The target, a DUF1330 domain-containing protein: MSSILPNDEALRALASNPDESIVVMLNLLKFRGEEGAQAYGRYMKNVSKILEARGARVVYSGKATELLVGDETWDAIILVEYPSRKVFLEMINSPEYQKAHVDREQGLERTVLYAMSSMGEGERFSK

The starting binder, an antibody Fv: VH: DVQLQESGPSLVKPSQTLSLTCSVTGDSIYFQLWSWIRKFPGNRLEYMGYVAYDGSTEYNPSLKSRISITRDTSKNQYYLDLNSVTTEDTATYYCANYPLYYWGQGTLVTVSA VL: DIVLTQSPATLSVTPGNSVSLSCRASQSIYSKLHWYQQKSHESPRLLIKYASILESGIPSRFSGSGSGTDFTLSINSVETEDFGMYFCQQLGDWPLTFGGGTKLEIK

This is the structural model for those sequences.
Amino acid sequence: MSSILPNDEALRALASNPDESIVVMLNLLKFRGEEGAQAYGRYMKNVSKILEARGARVVYSGKATELLVGDETWDAIILVEYPSRKVFLEMINSPEYQKAHVDREQGLERTVLYAMSSMGEGERFSK
Amino acid sequence: DVQLQESGPSLVKPSQTLSLTCSVTGDSIYFQLWSWIRKFPGNRLEYMGYVAYDGSTEYNPSLKSRISITRDTSKNQYYLDLNSVTTEDTATYYCANYPLYYWGQGTLVTVSA
Amino acid sequence: DIVLTQSPATLSVTPGNSVSLSCRASQSIYSKLHWYQQKSHESPRLLIKYASILESGIPSRFSGSGSGTDFTLSINSVETEDFGMYFCQQLGDWPLTFGGGTKLEIK
């Protein structure tokens, strides 16, 4: 059991979603101290090549500084854009990603991974 | 919960092919490289190789010419074929995920005339 | 291949005492080392991930330390259920390799 890997139910939900458009993956990151941050850096160096080969890209990365509201602390956020949910699923099942993922697992104390649909202009949160 | 179970013959004759099946239940079909490991008499463990969900493989160089690992995602099973076995291939064979968090119960395979 | 050397080969201990088991890698593997317990007629059981991360459901008397080439598994106040074989395993380079094991037995 790993607290940083998607569970089987979540992966099946992602795979069965008929939306074939661009998906953005939200990553909230809490590192295992300085050693963890360094491990995550190795992961990102390797994974950037894997992302590029599959048409994906990092569209935002940032370090957390001031927590203005809430009580959960995080170290960083990364937004990664994939051409589709299928491309993301193919990447995570690949041997090159699985080997690189060792550094991610070592690097992270905890994380959130959320698939996001980008909102169009004028789109509302309420339905 | 992921559970793995090995099955296959317990006795194989020299020069034949050793063939085993691993059945996986409760498994996430993503984030998994499906592995085979063996433990020799005397407690030496050897990682044999894996098959990925997309069918790609990587094998321990010590076994490269003799080993084949395949899978059937529709049955949630993967397989080991080890060709041209000798008595030195007598071992307990385990299936496991990568990087070896979940292990099957193991199956002893004896190679003898 | 990365060679993992475990010592001692056998460690005799009276229940209640504490022990440390050593695993040394032939080259730096950062913290990419797992520890397993294997009792007679059982499959390996993961104890420690990445040198120091206790697996869920493992008693807190188990702990791991080290990085680079030298790693230690510690058992504080050994219990009778702890006797058996202990293996280290590296993920630093292909193929994955295991140490030769340490047998923990009752003194």
């Amino acid at each position: 059991m790993s607290s940083i890997l998607p569970n089987d139910e979540a992966l099946r939900a992602l795979a069965s979603n008929p939306d074939e458009s661009i998906v953005v993956m939200l990553n909230l990151l809490k590192f295992r101290g300085e050693e963890g941050a360094q491990a995550y850096g190795r992961y990102m160096k390797n994974v950037s090549k894997i992302l590029e080969a599959r048409g994906a890209r990092v569209v935002y990365s940032g370090k957390a500084t001031e927590l203005l509201v809430g009580d959960e602390t995080w170290d960083a956020i990364i937004l990664v854009e994939y051409p589709s949910r299928k491309v993301f699923l193919e990447m995570i099942n690949s041997p090159e990603y699985q080997k690189a993922h060792v550094d991610r697992e070592q690097g992270l104390e905890r994380t959130v991974l959320y698939a996001m649909s980008s909102m169009g202009e004028g789109e509302r949160f309420s339905k | 919960d992921v559970q793995l179970q090995e099955s296959g013959p317990s006795l194989v004759k020299p020069s034949q092919t050793l063939s085993l099946t691993c059945s996986v239940t409760g498994d996430s079909i993503y984030f998994q490289l499906w592995s085979w490991i063996r433990k020799f008499p005397g407690n030496r463990l050897e990682y044999m190789g894996y098959v990925a969900y997309d069918g790609s493989t990587e094998y321990n160089p010590s076994l490269k010419s003799r080993i084949s690992i395949t899978r059937d995602t529709s049955k949630n099973q993967y397989y080991l074929d080890l060709n041209s076995v000798t008595t030195e291939d007598t071992a307990t064979y385990y299936c496991a995920n990568y990087p070896l968090y979940y292990w099957g119960q193991g199956t002893l395979v004896t190679v003898s005339a | 291949d990365i060679v993992l050397t475990q010592s001692p080969a056998t460690l005799s201990v009276t229940p209640g005492n504490s022990v440390s088991l050593s695993c040394r890698a032939s080259q730096s593997i950062y913290s990419k080392l797992h520890w397993y317990q294997q009792k007679s007629h059982e499959s390996p059981r993961l104890l420690i991930k990445y040198a120091s991360i206790l697996e869920s459901g493992i008693p807190s008397r188990f702990s791991g330390s080290g990085s680079g080439t030298d790693f230690t598994l510690s058992i504080n106040s050994v219990e009778t259920e702890d006797f058996g074989m202990y293996f280290c395993q590296q993920l630093g380079d292909w193929p994955l390799t295991f140490g030769g094991g340490t047998k923990l037995e009752i003194k």

Binder residues are marked HC (heavy chain) or LC (light chain) and numbered sequentially along each chain; unmarked residues belong to the target. All structures and changes in binding were computed, and none was measured at the bench.

The site was mostly helical, centered on the target's stretch from Ile92 to Gln106. In the starting model, HC Leu33, HC Tyr50 and HC Ala52 surrounded Pro95, while LC Tyr50 lay against Val102, Glu105 and Gln106. HC Glu58 formed a salt bridge with Lys99, LC Lys32 formed one with Asp103, and HC Tyr101 hydrogen-bonded to Glu105. On one flank, CDR-H1 reached Leu5, Asp8 and Leu11 near the target's N-terminus. On the other, the light chain met Arg32, Glu35 and Arg42. Each step below was made on the best design so far, the baseline, and compared with it.

The first step, LC I53Y, was predicted to be neutral. LC Ile53 in CDR-L2 rested against the target's Arg32, and the tyrosine did the same. An aromatic ring can stack on arginine, but here it found no new partner and offered no apparent advantage. Isoleucine stayed.

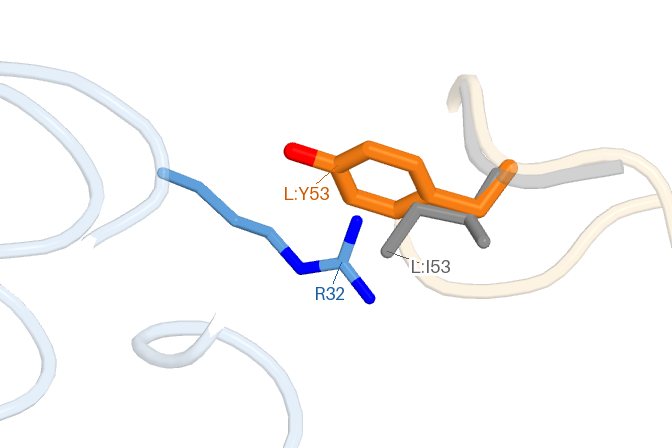
LC I53Y beside target Arg32, with the old side chain in gray, the new one in orange and the target in blue. Each close-up shows one of several predicted models, with close polar atoms joined by dashes; a bond that most other predictions lack is treated as absent in the text.

Step two combined HC Q32L with LC Y30S and was strongly disfavored by the calculation. HC Gln32 in CDR-H1 had only grazed Gln98, while LC Tyr30 in CDR-L1 had leaned on Arg42. Serine cannot cover an arginine as a ring does, and leucine lacks glutamine's polar tip. However, the variant could not be placed reliably on the target, and neither swap could be singled out. Both were dropped.

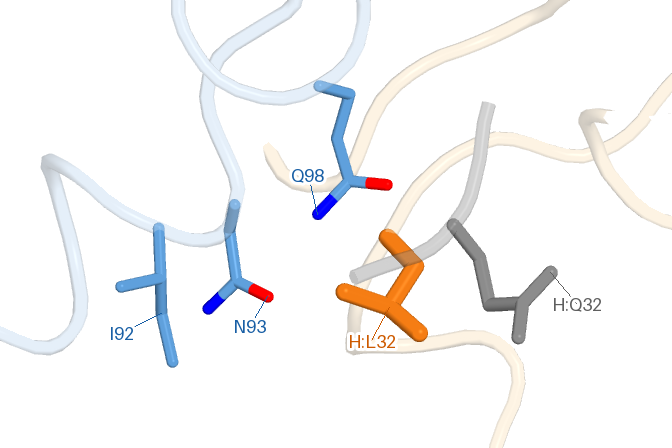
HC Q32L with target Ile92, Asn93 and Gln98.

Next came HC D54Y with LC S56D, a pair expected to hurt. HC Asp54 in CDR-H2 had brushed Pro95, and LC Ser56 in CDR-L2 had no consistent partner. With so little contact beforehand and no dependable binding geometry afterward, the contacts left this loss unexplained. The starting design remained the baseline.

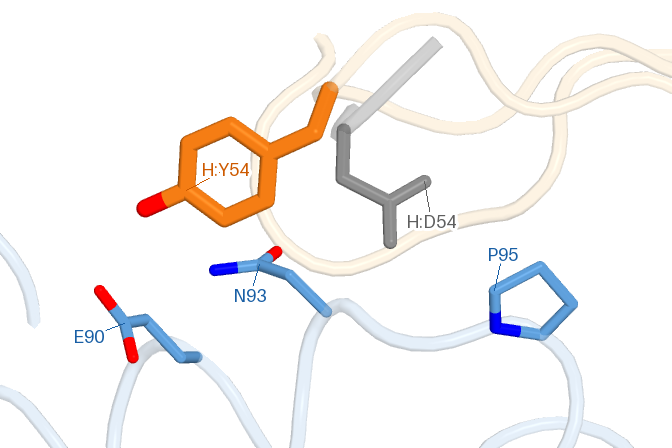
HC D54Y with target Glu90, Asn93 and Pro95.

HC Y53L, the fourth step, was predicted to be beneficial. The CDR-H2 tyrosine had sat against Asn93, whereas the leucine made no lasting contact in this model. The gains appeared in neighboring CDR-H1: HC Ile29 now touched Leu11 and Arg12, and HC Tyr30 reached Pro6, although HC Phe31 lost Ile92. Removing a bulky ring may have let that loop settle closer to the target's N-terminal segment. The swap entered the baseline.

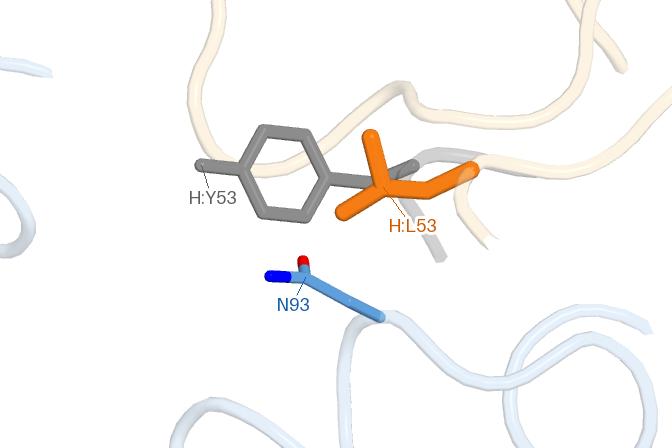
HC Y53L beside target Asn93.

With HC Y30L, in step five, the antibody was predicted to bind worse. By then HC Tyr30 spanned two parts of the site, touching Pro6, Leu11, Ile92 and His101. It also hydrogen-bonded to His101 and, through its backbone, to Gln98. Leucine merely skimmed Arg12, probably lacking the reach and polar tip to fill that role. In the light chain, LC Tyr50 gained a hydrogen bond to the Val102 backbone while LC Ser31 lost Gln106. HC Tyr30 was retained.

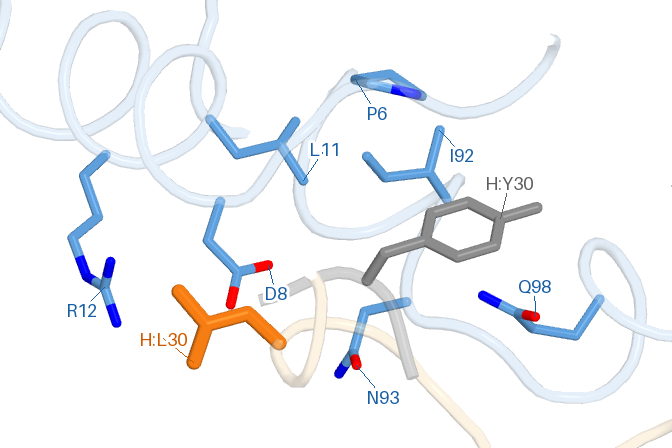
HC Y30L among target Pro6, Leu11, Arg12, Ile92 and Gln98.

Step six, HC Y50R, was predicted to be strongly deleterious. This CDR-H2 tyrosine had lain against Pro95, a favorable kind of pairing between an aromatic face and a proline ring. The arginine variant gave no trustworthy complex to inspect. Losing the ring and adding positive charge near Lys99 were both plausible causes, and the swap was discarded.

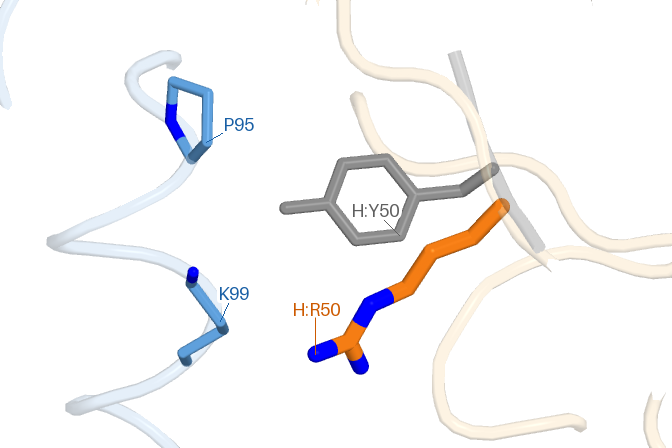
HC Y50R with target Pro95 and Lys99.

The seventh step, HC I29L, was favored by the calculation. Leucine preserved the contacts with Leu11 and Arg12 and added a hydrogen bond from its own backbone to Asp8, while HC Tyr30 picked up Leu5. Isoleucine branches right next to the backbone, so moving the branch outward may have freed the loop to make that bond. HC Leu29 was carried forward.

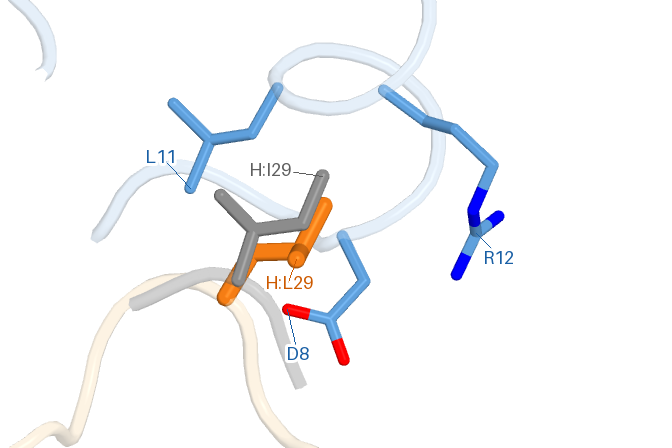
HC I29L with target Asp8, Leu11 and Arg12.

Step eight brought HC S28Y and HC Q32T, which together were expected to help. HC Ser28 had hardly reached Asp8, but HC Tyr28 hydrogen-bonded to it, using its backbone and not its ring. HC Thr32 stayed against Asn93, exchanging the glutamine's backbone bond to Gln98 for a hydrogen bond to the backbone of Asn93. HC Asp27 also came close to the similarly charged Asp8. A better-seated CDR-H1 may have outweighed that repulsion, though the credit could not be divided between the swaps. Both joined the baseline.

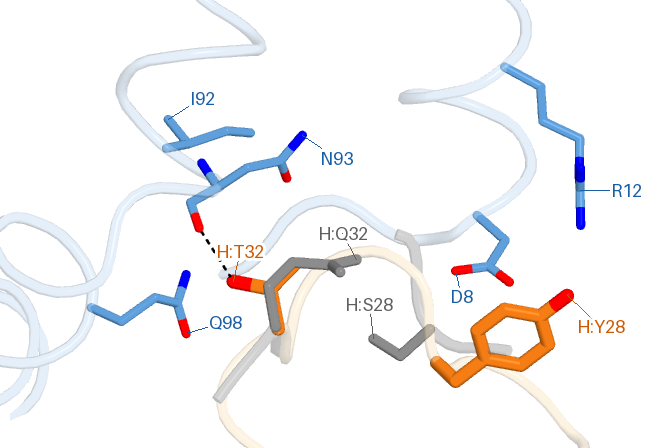
HC S28Y and HC Q32T with target Asp8, Arg12, Ile92, Asn93 and Gln98.

In step nine, HC Y101N was predicted to be deleterious. The CDR-H3 tyrosine had both lain against Glu105 and hydrogen-bonded to it. Asparagine can donate hydrogen bonds too, but it was presumably too short, and it held no regular contact. CDR-H1 also lost some packing on Asp8 and Arg12. The baseline kept its tyrosine.

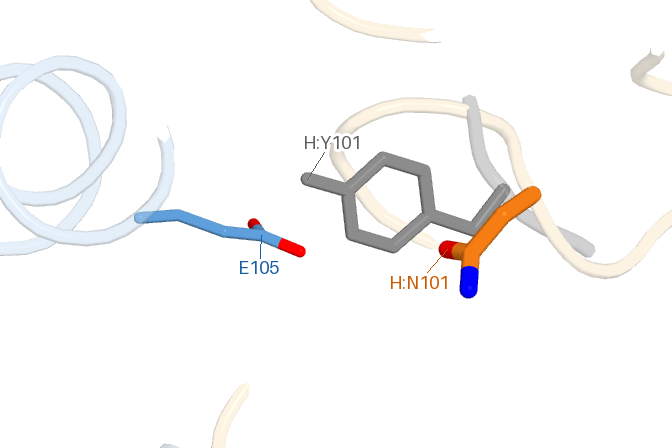
HC Y101N beside target Glu105.

The tenth step paired HC Y30T with the reversion HC T32Q, and the result was predicted to bind worse. HC Thr30 kept Leu5 and hydrogen-bonded to the Pro6 backbone, but gave up the links to His101 and Gln98. HC Gln32 hydrogen-bonded to Asn93 and touched Gln98. The loss echoed step five, suggesting that HC position 30 needed a long aromatic side chain, although the reversion may have contributed. Neither swap was kept.

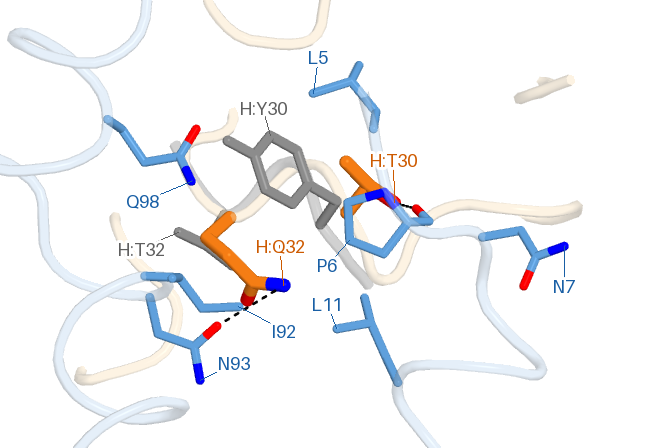
HC Y30T and HC T32Q with target Leu5, Pro6, Asn93 and Gln98.

HC L29Y, step eleven, was disfavored by the calculation. Tyrosine maintained the backbone bond to Asp8 and the packing on Asp8 and Arg12, and even added Leu11, so the contacts did not account for the result. Perhaps the ring was too bulky for a spot that suited leucine, which remained in place.

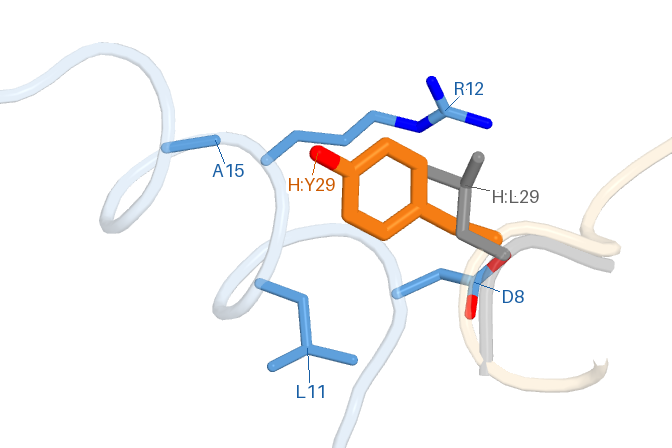
HC L29Y with target Asp8, Leu11, Arg12 and Ala15.

For step twelve, HC E58D came with LC S31G, and the design was predicted to bind better. HC Asp58 in CDR-H2 held the salt bridge to Lys99 with a shorter side chain. In CDR-L1, LC Ser31 had hydrogen-bonded to Glu35 and touched Gln106, whereas glycine only glanced off Gln106. No added contact explained the gain. A less mobile salt bridge or a more adaptable loop could have been responsible, but the swaps were not tested separately. Both were adopted.

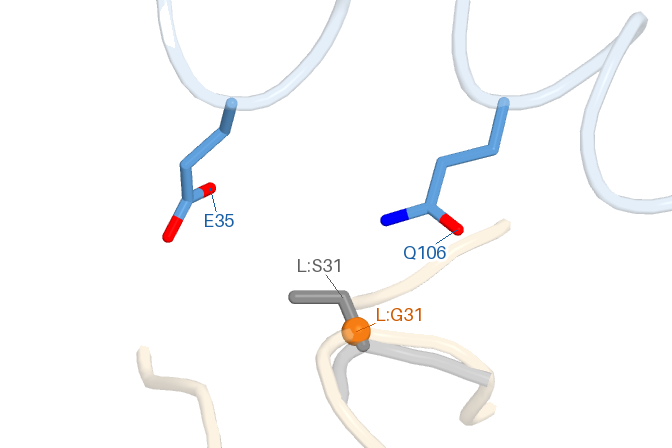
LC S31G with target Glu35 and Gln106.

Step thirteen, HC D27Q plus HC Y98Q, was expected to hurt badly. HC Gln27 removed the charge repulsion with Asp8 and still touched it, but lost Asn7 and the hydrogen bond to the Asp8 backbone. In CDR-H3, HC Tyr98 had rested on Lys99, while its replacement scarcely met the target's Gln98. The wider interface shifted too. New contacts formed with Pro6, Pro95 and Gln106, but HC Leu29 lost its bond to Asp8, HC Tyr101 its packing on Glu105, and LC Tyr30 its packing on Arg42. Either swap could have caused the shift, and both were rejected.

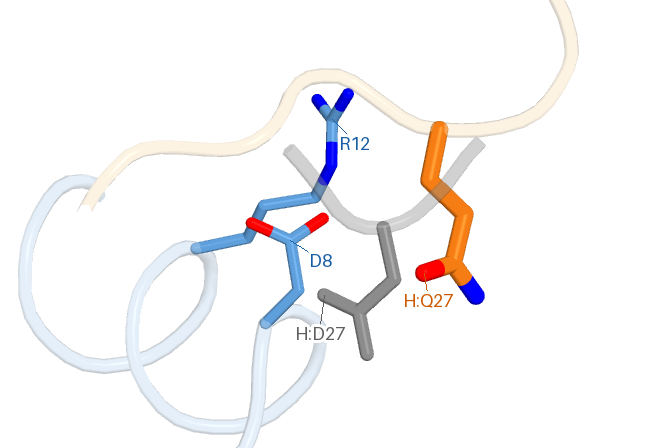
HC D27Q with target Asp8 and Arg12, the old binder overlaid on the new pose.

HC Y98F, in step fourteen, was predicted to make little difference. Phenylalanine stayed against Lys99 and also touched Val102, which suggested that the ring supplied the packing and the hydroxyl was dispensable. The baseline was unchanged.

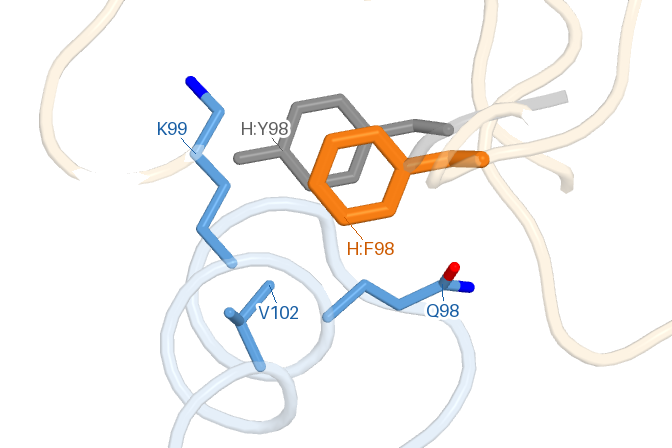
HC Y98F with target Gln98, Lys99 and Val102.

The best design was therefore the one from step twelve, carrying HC S28Y, HC I29L, HC Q32T, HC Y53L, HC E58D and LC S31G. It was predicted to bind far better than the starting antibody, and its interface was modelled with confidence.

Its sequence: VH: DVQLQESGPSLVKPSQTLSLTCSVTGDYLYFTLWSWIRKFPGNRLEYMGYVALDGSTDYNPSLKSRISITRDTSKNQYYLDLNSVTTEDTATYYCANYPLYYWGQGTLVTVSA VL: DIVLTQSPATLSVTPGNSVSLSCRASQSIYGKLHWYQQKSHESPRLLIKYASILESGIPSRFSGSGSGTDFTLSINSVETEDFGMYFCQQLGDWPLTFGGGTKLEIK

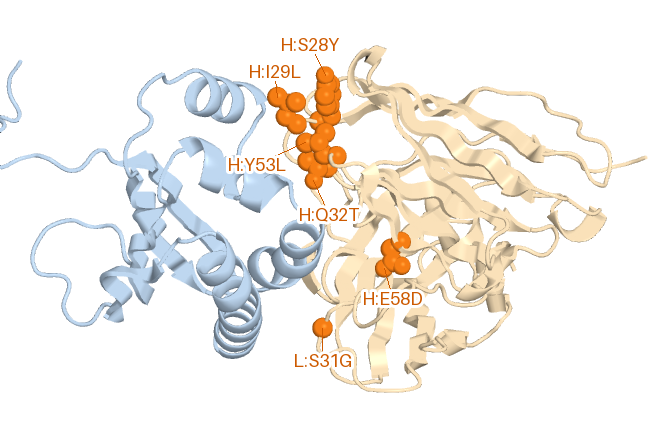
The final complex, with the target in pale blue, the binder in pale orange and side chains that differ from the start as orange spheres.

Against this target, the predictions favored a CDR-H1 that linked the N-terminal segment to Asn93 and Gln98, with backbone hydrogen bonds to Asp8. That meant leucine over isoleucine or tyrosine at HC 29, tyrosine over smaller residues at HC 30, and HC Tyr28 together with HC Thr32. Nearby, at HC 53, leucine was preferred to tyrosine.

Along the main helical stretch, the calculations favored tyrosine at HC 50 against Pro95 and at HC 101 against Glu105, and accepted either tyrosine or phenylalanine at HC 98. The best model also matched charges, with HC Asp58 (introduced alongside LC Gly31) facing Lys99 and the untested LC Lys32 facing Asp103.

The swaps to avoid, by these predictions, were those that removed the rings at HC 30, HC 50 or HC 101. Replacing LC Tyr30 or HC Asp27, or losing the ring at HC 98, also looked risky, though that evidence came only from paired swaps. Extra bulk was no dependable remedy, since a new tyrosine was predicted to be neutral at LC 53 and deleterious at HC 29.